# Fitting a minibinder to an inorganic diphosphatase

How can a small protein grip a surface where nonpolar side chains lie among charged ones? This site on the inorganic diphosphatase from Thermoprotei, formed by a helix and a neighbouring loop, mixes leucine, valine and proline with arginine, lysine and glutamate. Covering nonpolar groups is generally favourable, but taking water away from a charge has a cost.

Target sequence: MYLIPRKLKDLGAGTRVPNYIFVIIEVSAGSDVEYIYDEDLDLIVVNKVLRPPLRYSFNRGFIPGTRDVNGELLRSIVLSEHSFEPGSLVESKPLGVLNIQTKDLSIEEVVSVPHERIDPVYGRYKDINDLSKDLIHKITDFINRYYGEQRSVGDEIMINWRTSEYAKEKILESVKRASLERRS

Starting minibinder, 66 residues: NPDNDPNDPVKMADLEESRRIIEANEETPTEKRWHMQFLRILLEATRSRRAKKMIRELLAMLEAQL

Computed backbone of the complex, before any changes:
């Protein structure tokens, strides 16, 4: 057997997709710094420092081996008791999708939890409907503050949650798109 | 040589791990059906004859478990 080094984006989405997916962490829970993976550099780089007192209330990363309709890597929130370091690979289970809409934006991000082996508490969840109201509120409060700082007067933020089945279909579509693009 | 293309989206090492997961036979029927959809995407995407053969074997294993 011979191993060839791969860029982070090319590690693939996992070995049992979409039941479990790989998420490479960009931003640790608790961080006031937003990092983003730069595909050209193959590095996780500083994108911006959040305006105090805002801090990420969850981990966030990208799913390698995926492409959304805009040509971007698919992103996932990773809900956990733990903060994961940027660059860490966390095998995770998709619970659903967070849909964020304004007049100018339509963003979908996968919401996942780590494999049960990594986080036995959060890893029990199977669907977004298993999340407590407090946890849902914590996430939506962050989203409202994050996008509310930059929105125009009168621009409303709409937040919708989609089930694990929707997430799994979105992941498979994104894997297919990436796989066909890379084949070229 | 399609079997040695480093740009192929499918890597044999990843398929070997998928084999171990499938052989463990711990996925639910619903999870197996999702896993099969993924394998069909990989089958279409790879040009590697070696990868195609492995993927077909994995699909057959999942079908037999259902």

All structures and outcomes here are computed rather than measured, so real binding may differ. Each design is compared with the working design, which is the starting sequence until a swap improves on it. Only improvements are carried forward.

## 1. Glu27 to Trp

What happens when Glu27, in the loop between the binder's first and second helices, becomes tryptophan?

Predicted binding is greatly reduced. Glu27 only grazes the target's Arg16 and Asn19, yet with Trp27 the binder cannot be placed reliably. Those faint contacts do not explain so large a loss, though the added bulk or missing charge may matter.

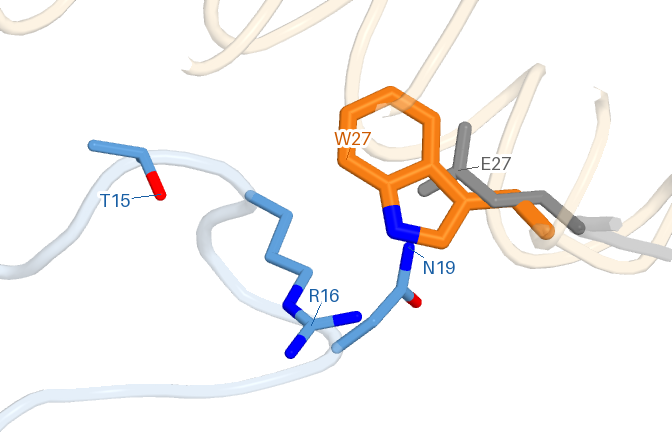
Glu27 to Trp, overlaid on the earlier pose, with the old side chain gray, the new one orange and target Thr15, Arg16 and Asn19 blue. Dashes in these pictures mark polar contacts in a single prediction; the text counts only contacts that most of the models share.

## 2. Ser18 to Leu

How does the binder fare with leucine replacing Ser18 in its first helix?

It is predicted to bind far worse. Ser18 makes a hydrogen bond to the backbone of target Thr15, and the leucine design has no dependable bound arrangement. Leucine's side chain cannot make that bond, and its branched shape may fit poorly against the target loop.

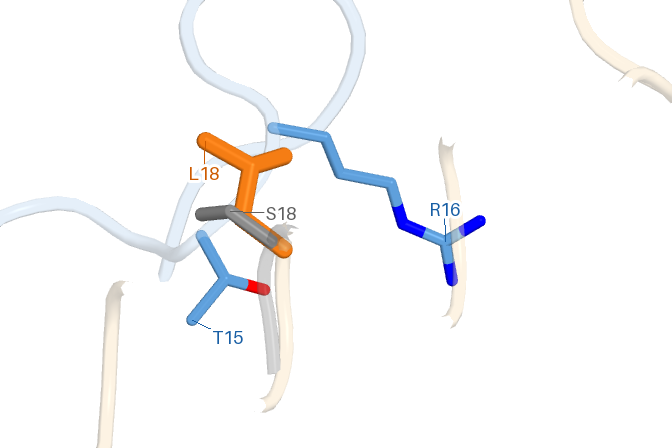
Ser18 to Leu, overlaid on the earlier pose beside target Thr15 and Arg16.

## 3. Glu17 to Leu

What does leucine do one position earlier, in place of the binder's Glu17?

Predicted binding is essentially unchanged. Both side chains rest against target Thr15, which suggests that this contact needs no negative charge and gains little from a more hydrophobic residue. Glu17 stays.

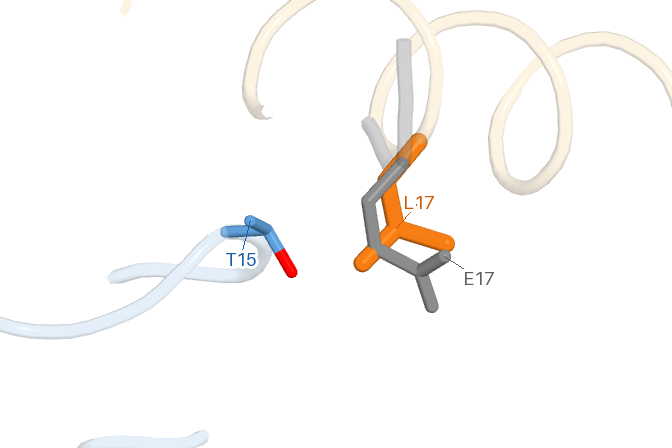
Glu17 to Leu, with target Thr15.

## 4. Asn7 to Trp

Suppose Asn7, in the binder's opening loop, becomes tryptophan: what follows?

The design is predicted to bind worse. Asn7 uses its backbone to hydrogen bond with target Arg182. Trp7 loses that bond and lies against target Ile4, as the binder's Pro6 now also does. The loop appears to shift toward a nonpolar partner that does not repay the loss.

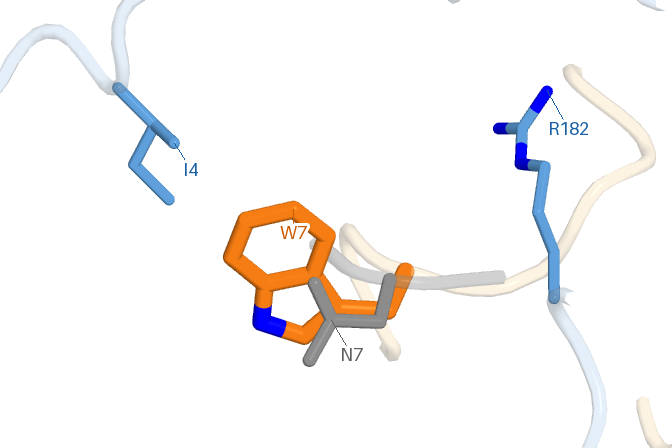
Asn7 to Trp, with target Ile4 and Arg182.

## 5. Gln37 to Lys

What is the effect of swapping Gln37, in the binder's second helix, to lysine?

Predicted binding is improved, and Lys37 enters the working design. Old and new residues both lie against target Leu172, so the contacts alone do not explain the gain. Lysine's carbon chain can cover leucine while its charge may complement nearby target Glu169, although no salt bridge is seen.

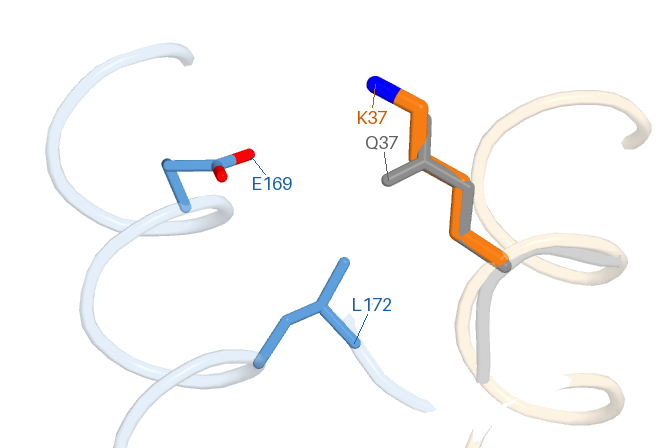
Gln37 to Lys, with target Glu169 and Leu172.

## 6. Ser18 to Met

How does methionine compare with Ser18 in the binder's first helix?

This design is predicted to bind better, so Met18 joins Lys37 in the working design. Packing against target Thr15 replaces the hydrogen bond to its backbone. Elsewhere, binder Glu44 gains a salt bridge with target Lys176, and binder His35 loses contact with target Arg16.

Methionine is unbranched and flexible, so it may settle where leucine cannot. The comparison is imperfect, however, because the leucine design lacks Lys37.

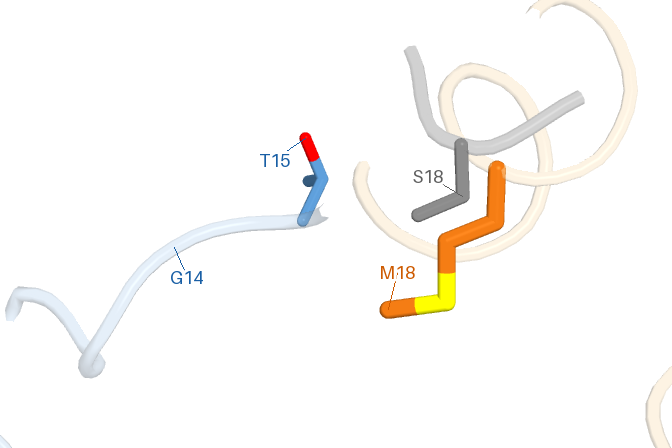
Ser18 to Met, with target Gly14 and Thr15.

## 7. Lys11 to Met

What comes of changing the binder's loop residue Lys11 to methionine?

Predicted binding stays about the same. Lys11 sits near target Arg182, a pairing of like charges, whereas Met11 leans on target Arg6. The backbones of binder Pro6 and Asp8 also gain hydrogen bonds to Arg6. These changes look favourable but bring no clear benefit, and Lys11 remains.

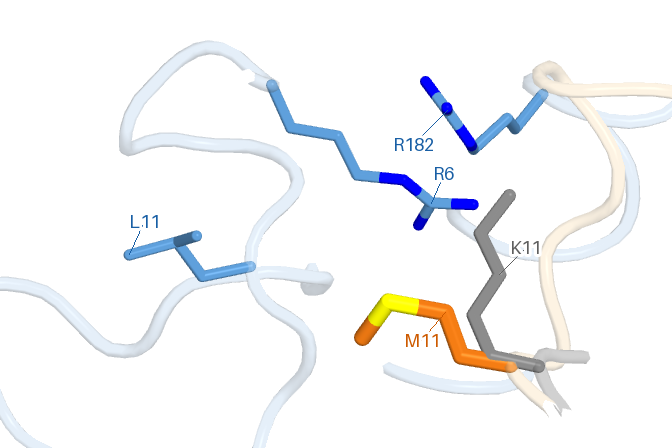
Lys11 to Met, with target Arg6, Leu11 and Arg182.

## 8. Asp14 to His

How does the binder respond when Asp14, in its first helix, becomes histidine?

The swap reduces predicted binding. Asp14, salt-bridged to target Arg6 in the starting design, now rests on target Thr15, and histidine does likewise. Elsewhere, binder Asp3 meets target Arg182, while binder Asp8 forms a salt bridge with target Arg6 and binder Val10 touches it. Binder Lys11 leaves Arg182.

Meanwhile, binder Pro9 loses target Ser179, and the salt bridge from binder Glu44 to target Lys176 disappears. These losses may outweigh the gains.

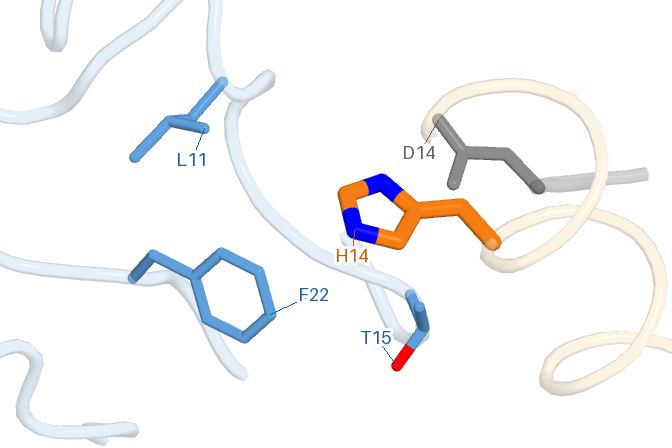
Asp14 to His, with target Leu11, Thr15 and Phe22.

## 9. Met18 to Arg

What if arginine takes the place of Met18 in the binder's first helix?

Predicted binding falls sharply. Arg18 keeps methionine's contact with target Thr15 and even adds hydrogen bonds to the backbone of target Gly14 and Thr15. A plausible cost is partly burying a positive charge near target Arg16. Extra hydrogen bonds need not mean a better interface.

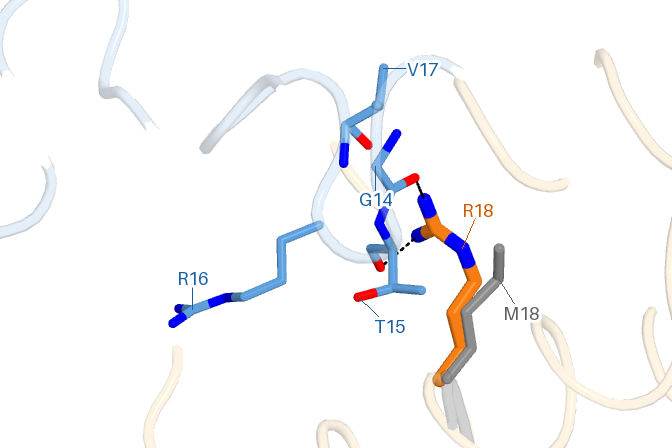
Met18 to Arg, with target Gly14, Thr15, Arg16 and Val17.

## 10. Phe38 to Tyr

What difference does it make to turn Phe38, in the binder's second helix, into tyrosine?

Predicted binding holds roughly steady. Either ring sits against the target's Val17, Leu172 and Val175, a nonpolar patch spanning loop and helix. The added hydroxyl seems to be tolerated without contributing, so Phe38 is retained.

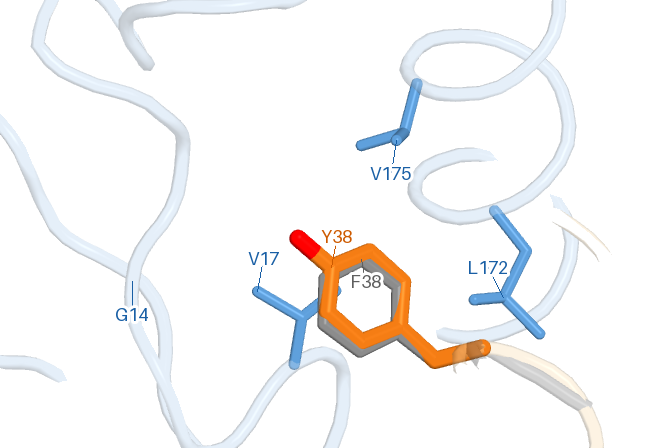
Phe38 to Tyr, with target Gly14, Val17, Leu172 and Val175.

## 11. Phe38 to Gly

And if the same binder residue, Phe38, becomes glycine?

The design is predicted to bind much worse. Gly38 scarcely reaches target Val17 and Leu172, and the contact with target Val175 is gone. Removing the ring probably leaves the patch uncovered, and glycine may also loosen the binder's helix.

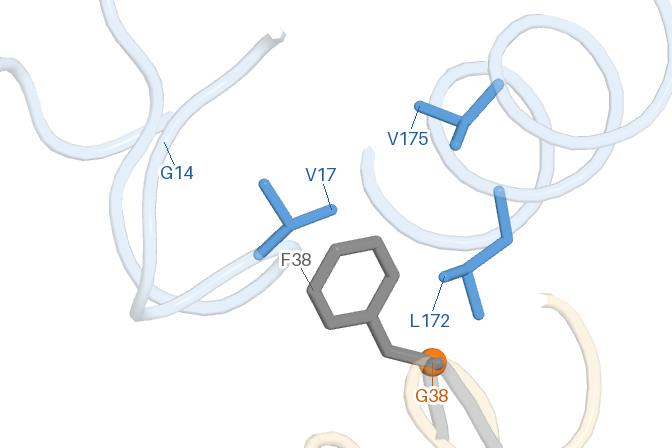
Phe38 to Gly, with target Gly14, Val17, Leu172 and Val175.

## 12. Met18 to Tyr

How does tyrosine perform in place of Met18 on the binder's first helix?

Predicted binding is reduced. Tyr18 still touches target Thr15, but binder Asp14 no longer does. The rigid ring may crowd its neighbour away. Together with serine, leucine and arginine, this suggests a preference at position 18 for a long, flexible, uncharged side chain.

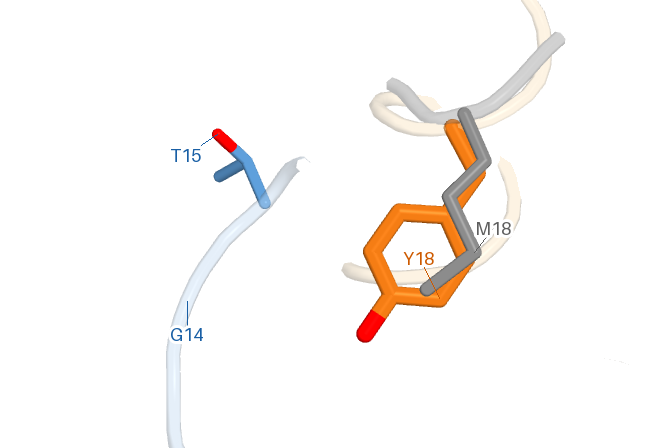
Met18 to Tyr, with target Gly14 and Thr15.

## 13. Thr28 to Ser

What results from swapping Thr28, in the binder's connecting loop, to serine?

There is no appreciable change in predicted binding. Neither residue keeps up a contact with the target, so the lost methyl group probably has little role at the interface. The working design keeps Thr28.

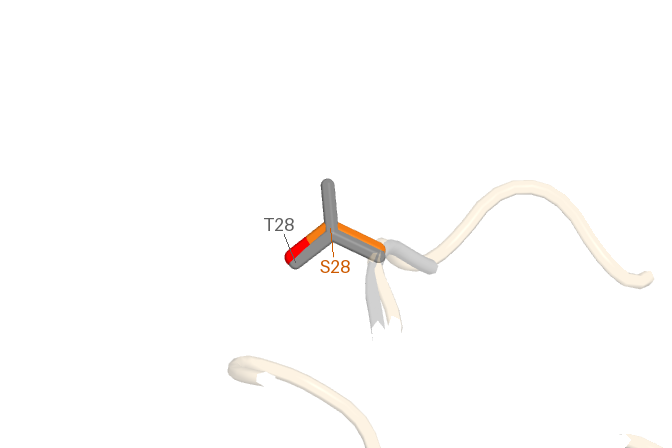
Thr28 to Ser, with no target residue near enough to be drawn.

## 14. Asp14 to Phe

Where does replacing the first helix's Asp14 with phenylalanine leave the binder?

It is predicted to bind far worse. Asp14 lies against target Thr15, whereas the Phe14 design takes up no clear position on the target. Both rings tried here lower predicted binding, suggesting that small size, negative charge or both suit this arginine-rich region.

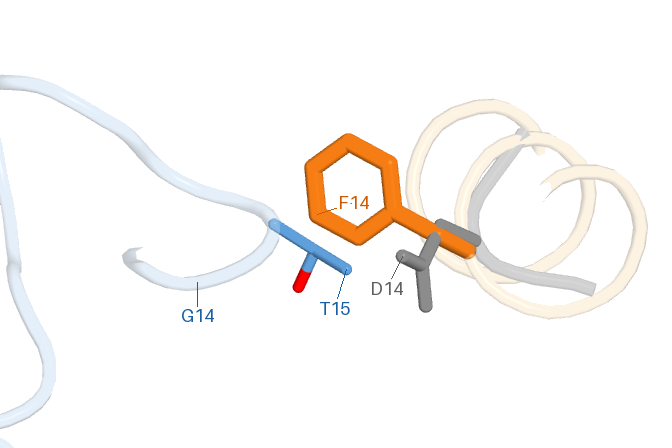
Asp14 to Phe, overlaid on the earlier pose beside target Gly14 and Thr15.

## 15. Trp34 to Gly

What happens when glycine replaces Trp34 in the binder's second helix?

A large drop in predicted binding follows. Trp34 spreads across the target's Pro18, Glu165, Lys168, Glu169 and Leu172, while Gly34 merely brushes target Val17 and Pro18. The broad indole probably covers both nonpolar residues and the carbon portions of charged ones. Glycine gives up that coverage and may destabilize the helix too.

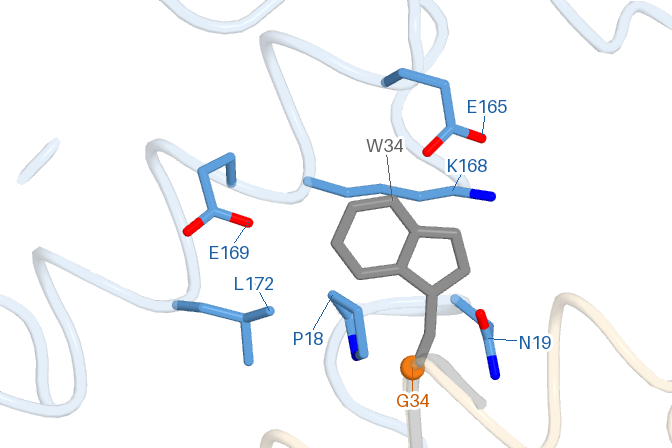
Trp34 to Gly, with target Pro18, Asn19, Glu165, Lys168, Glu169 and Leu172.

## 16. Phe38 to Glu

How does glutamate fare in place of Phe38 on the binder's second helix?

Predicted binding is severely reduced. Phenylalanine covers target Val17, Leu172 and Val175, but with Glu38 no trustworthy complex emerges. A carboxylate would presumably shed water there without finding a polar partner. The tyrosine, glycine and glutamate results together point to a need for a large, mostly nonpolar surface.

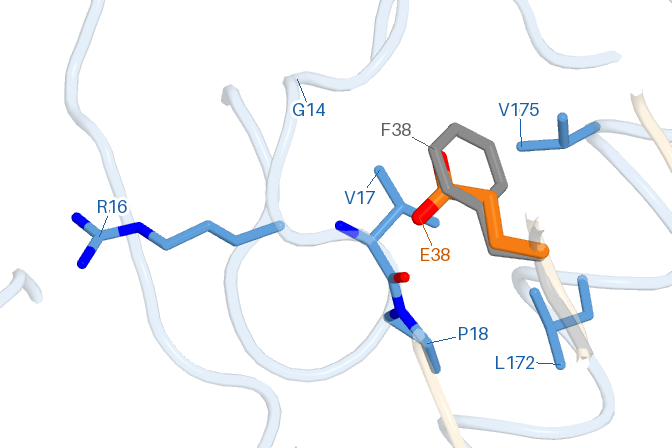
Phe38 to Glu, overlaid on the earlier pose among target residues including Val17, Leu172 and Val175.

## 17. Glu31 to Gln

What is the effect of changing Glu31, early in the binder's second helix, to glutamine?

Predicted binding is about level. Both residues lie against target Asn19 and hydrogen bond to it through their own backbone, which may be why the charge matters little. Glu31 stays.

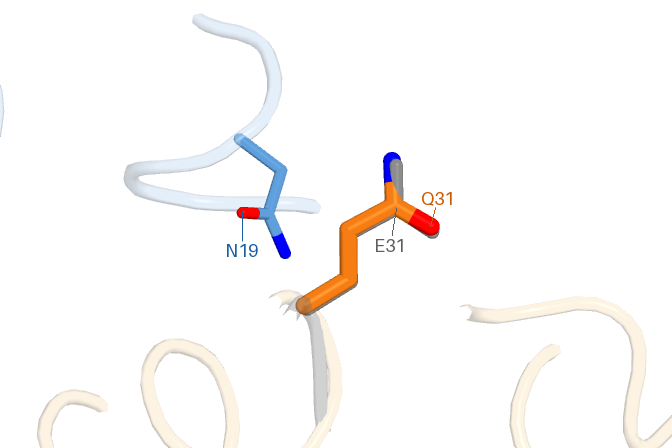
Glu31 to Gln, with target Asn19.

## What this target wants from a binder

The best design overall carries Gln37 to Lys and Ser18 to Met. It is predicted to bind far better than the starting design, with a confidently modelled interface.

Final sequence: NPDNDPNDPVKMADLEEMRRIIEANEETPTEKRWHMKFLRILLEATRSRRAKKMIRELLAMLEAQL

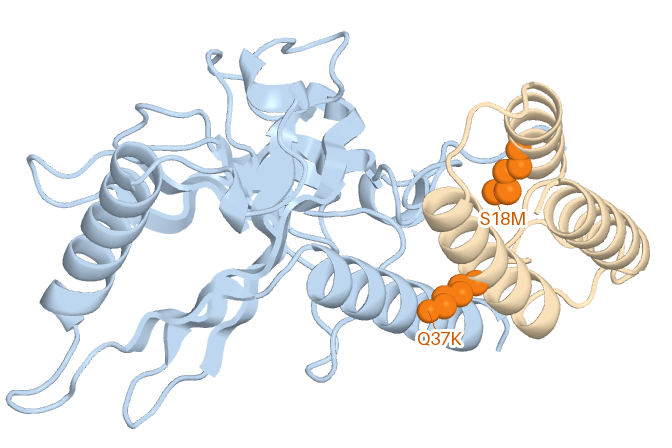
The whole final complex, with the target pale blue, the binder pale orange and the changed side chains, Met18 and Lys37, as orange spheres.

The predictions favor large aromatic side chains on the binder's second helix: tryptophan at 34, reaching from target Pro18 to Leu172, and phenylalanine or tyrosine at 38, over target Val17, Leu172 and Val175. Lysine is preferred to glutamine at 37. Binder Ile41, Glu44 and Ala45 extend the interface along the target helix, though no swap tests them.

Against target Thr15, the predictions favor flexible, nonpolar methionine at binder position 18 and small, acidic aspartate at 14. Binder positions 11, 17, 28 and 31 tolerate the swaps tried. The changes to avoid, by these predictions, are glycine at 34 or 38, glutamate at 38, leucine, arginine or tyrosine at 18, histidine or phenylalanine at 14, and tryptophan at loop positions 7 or 27.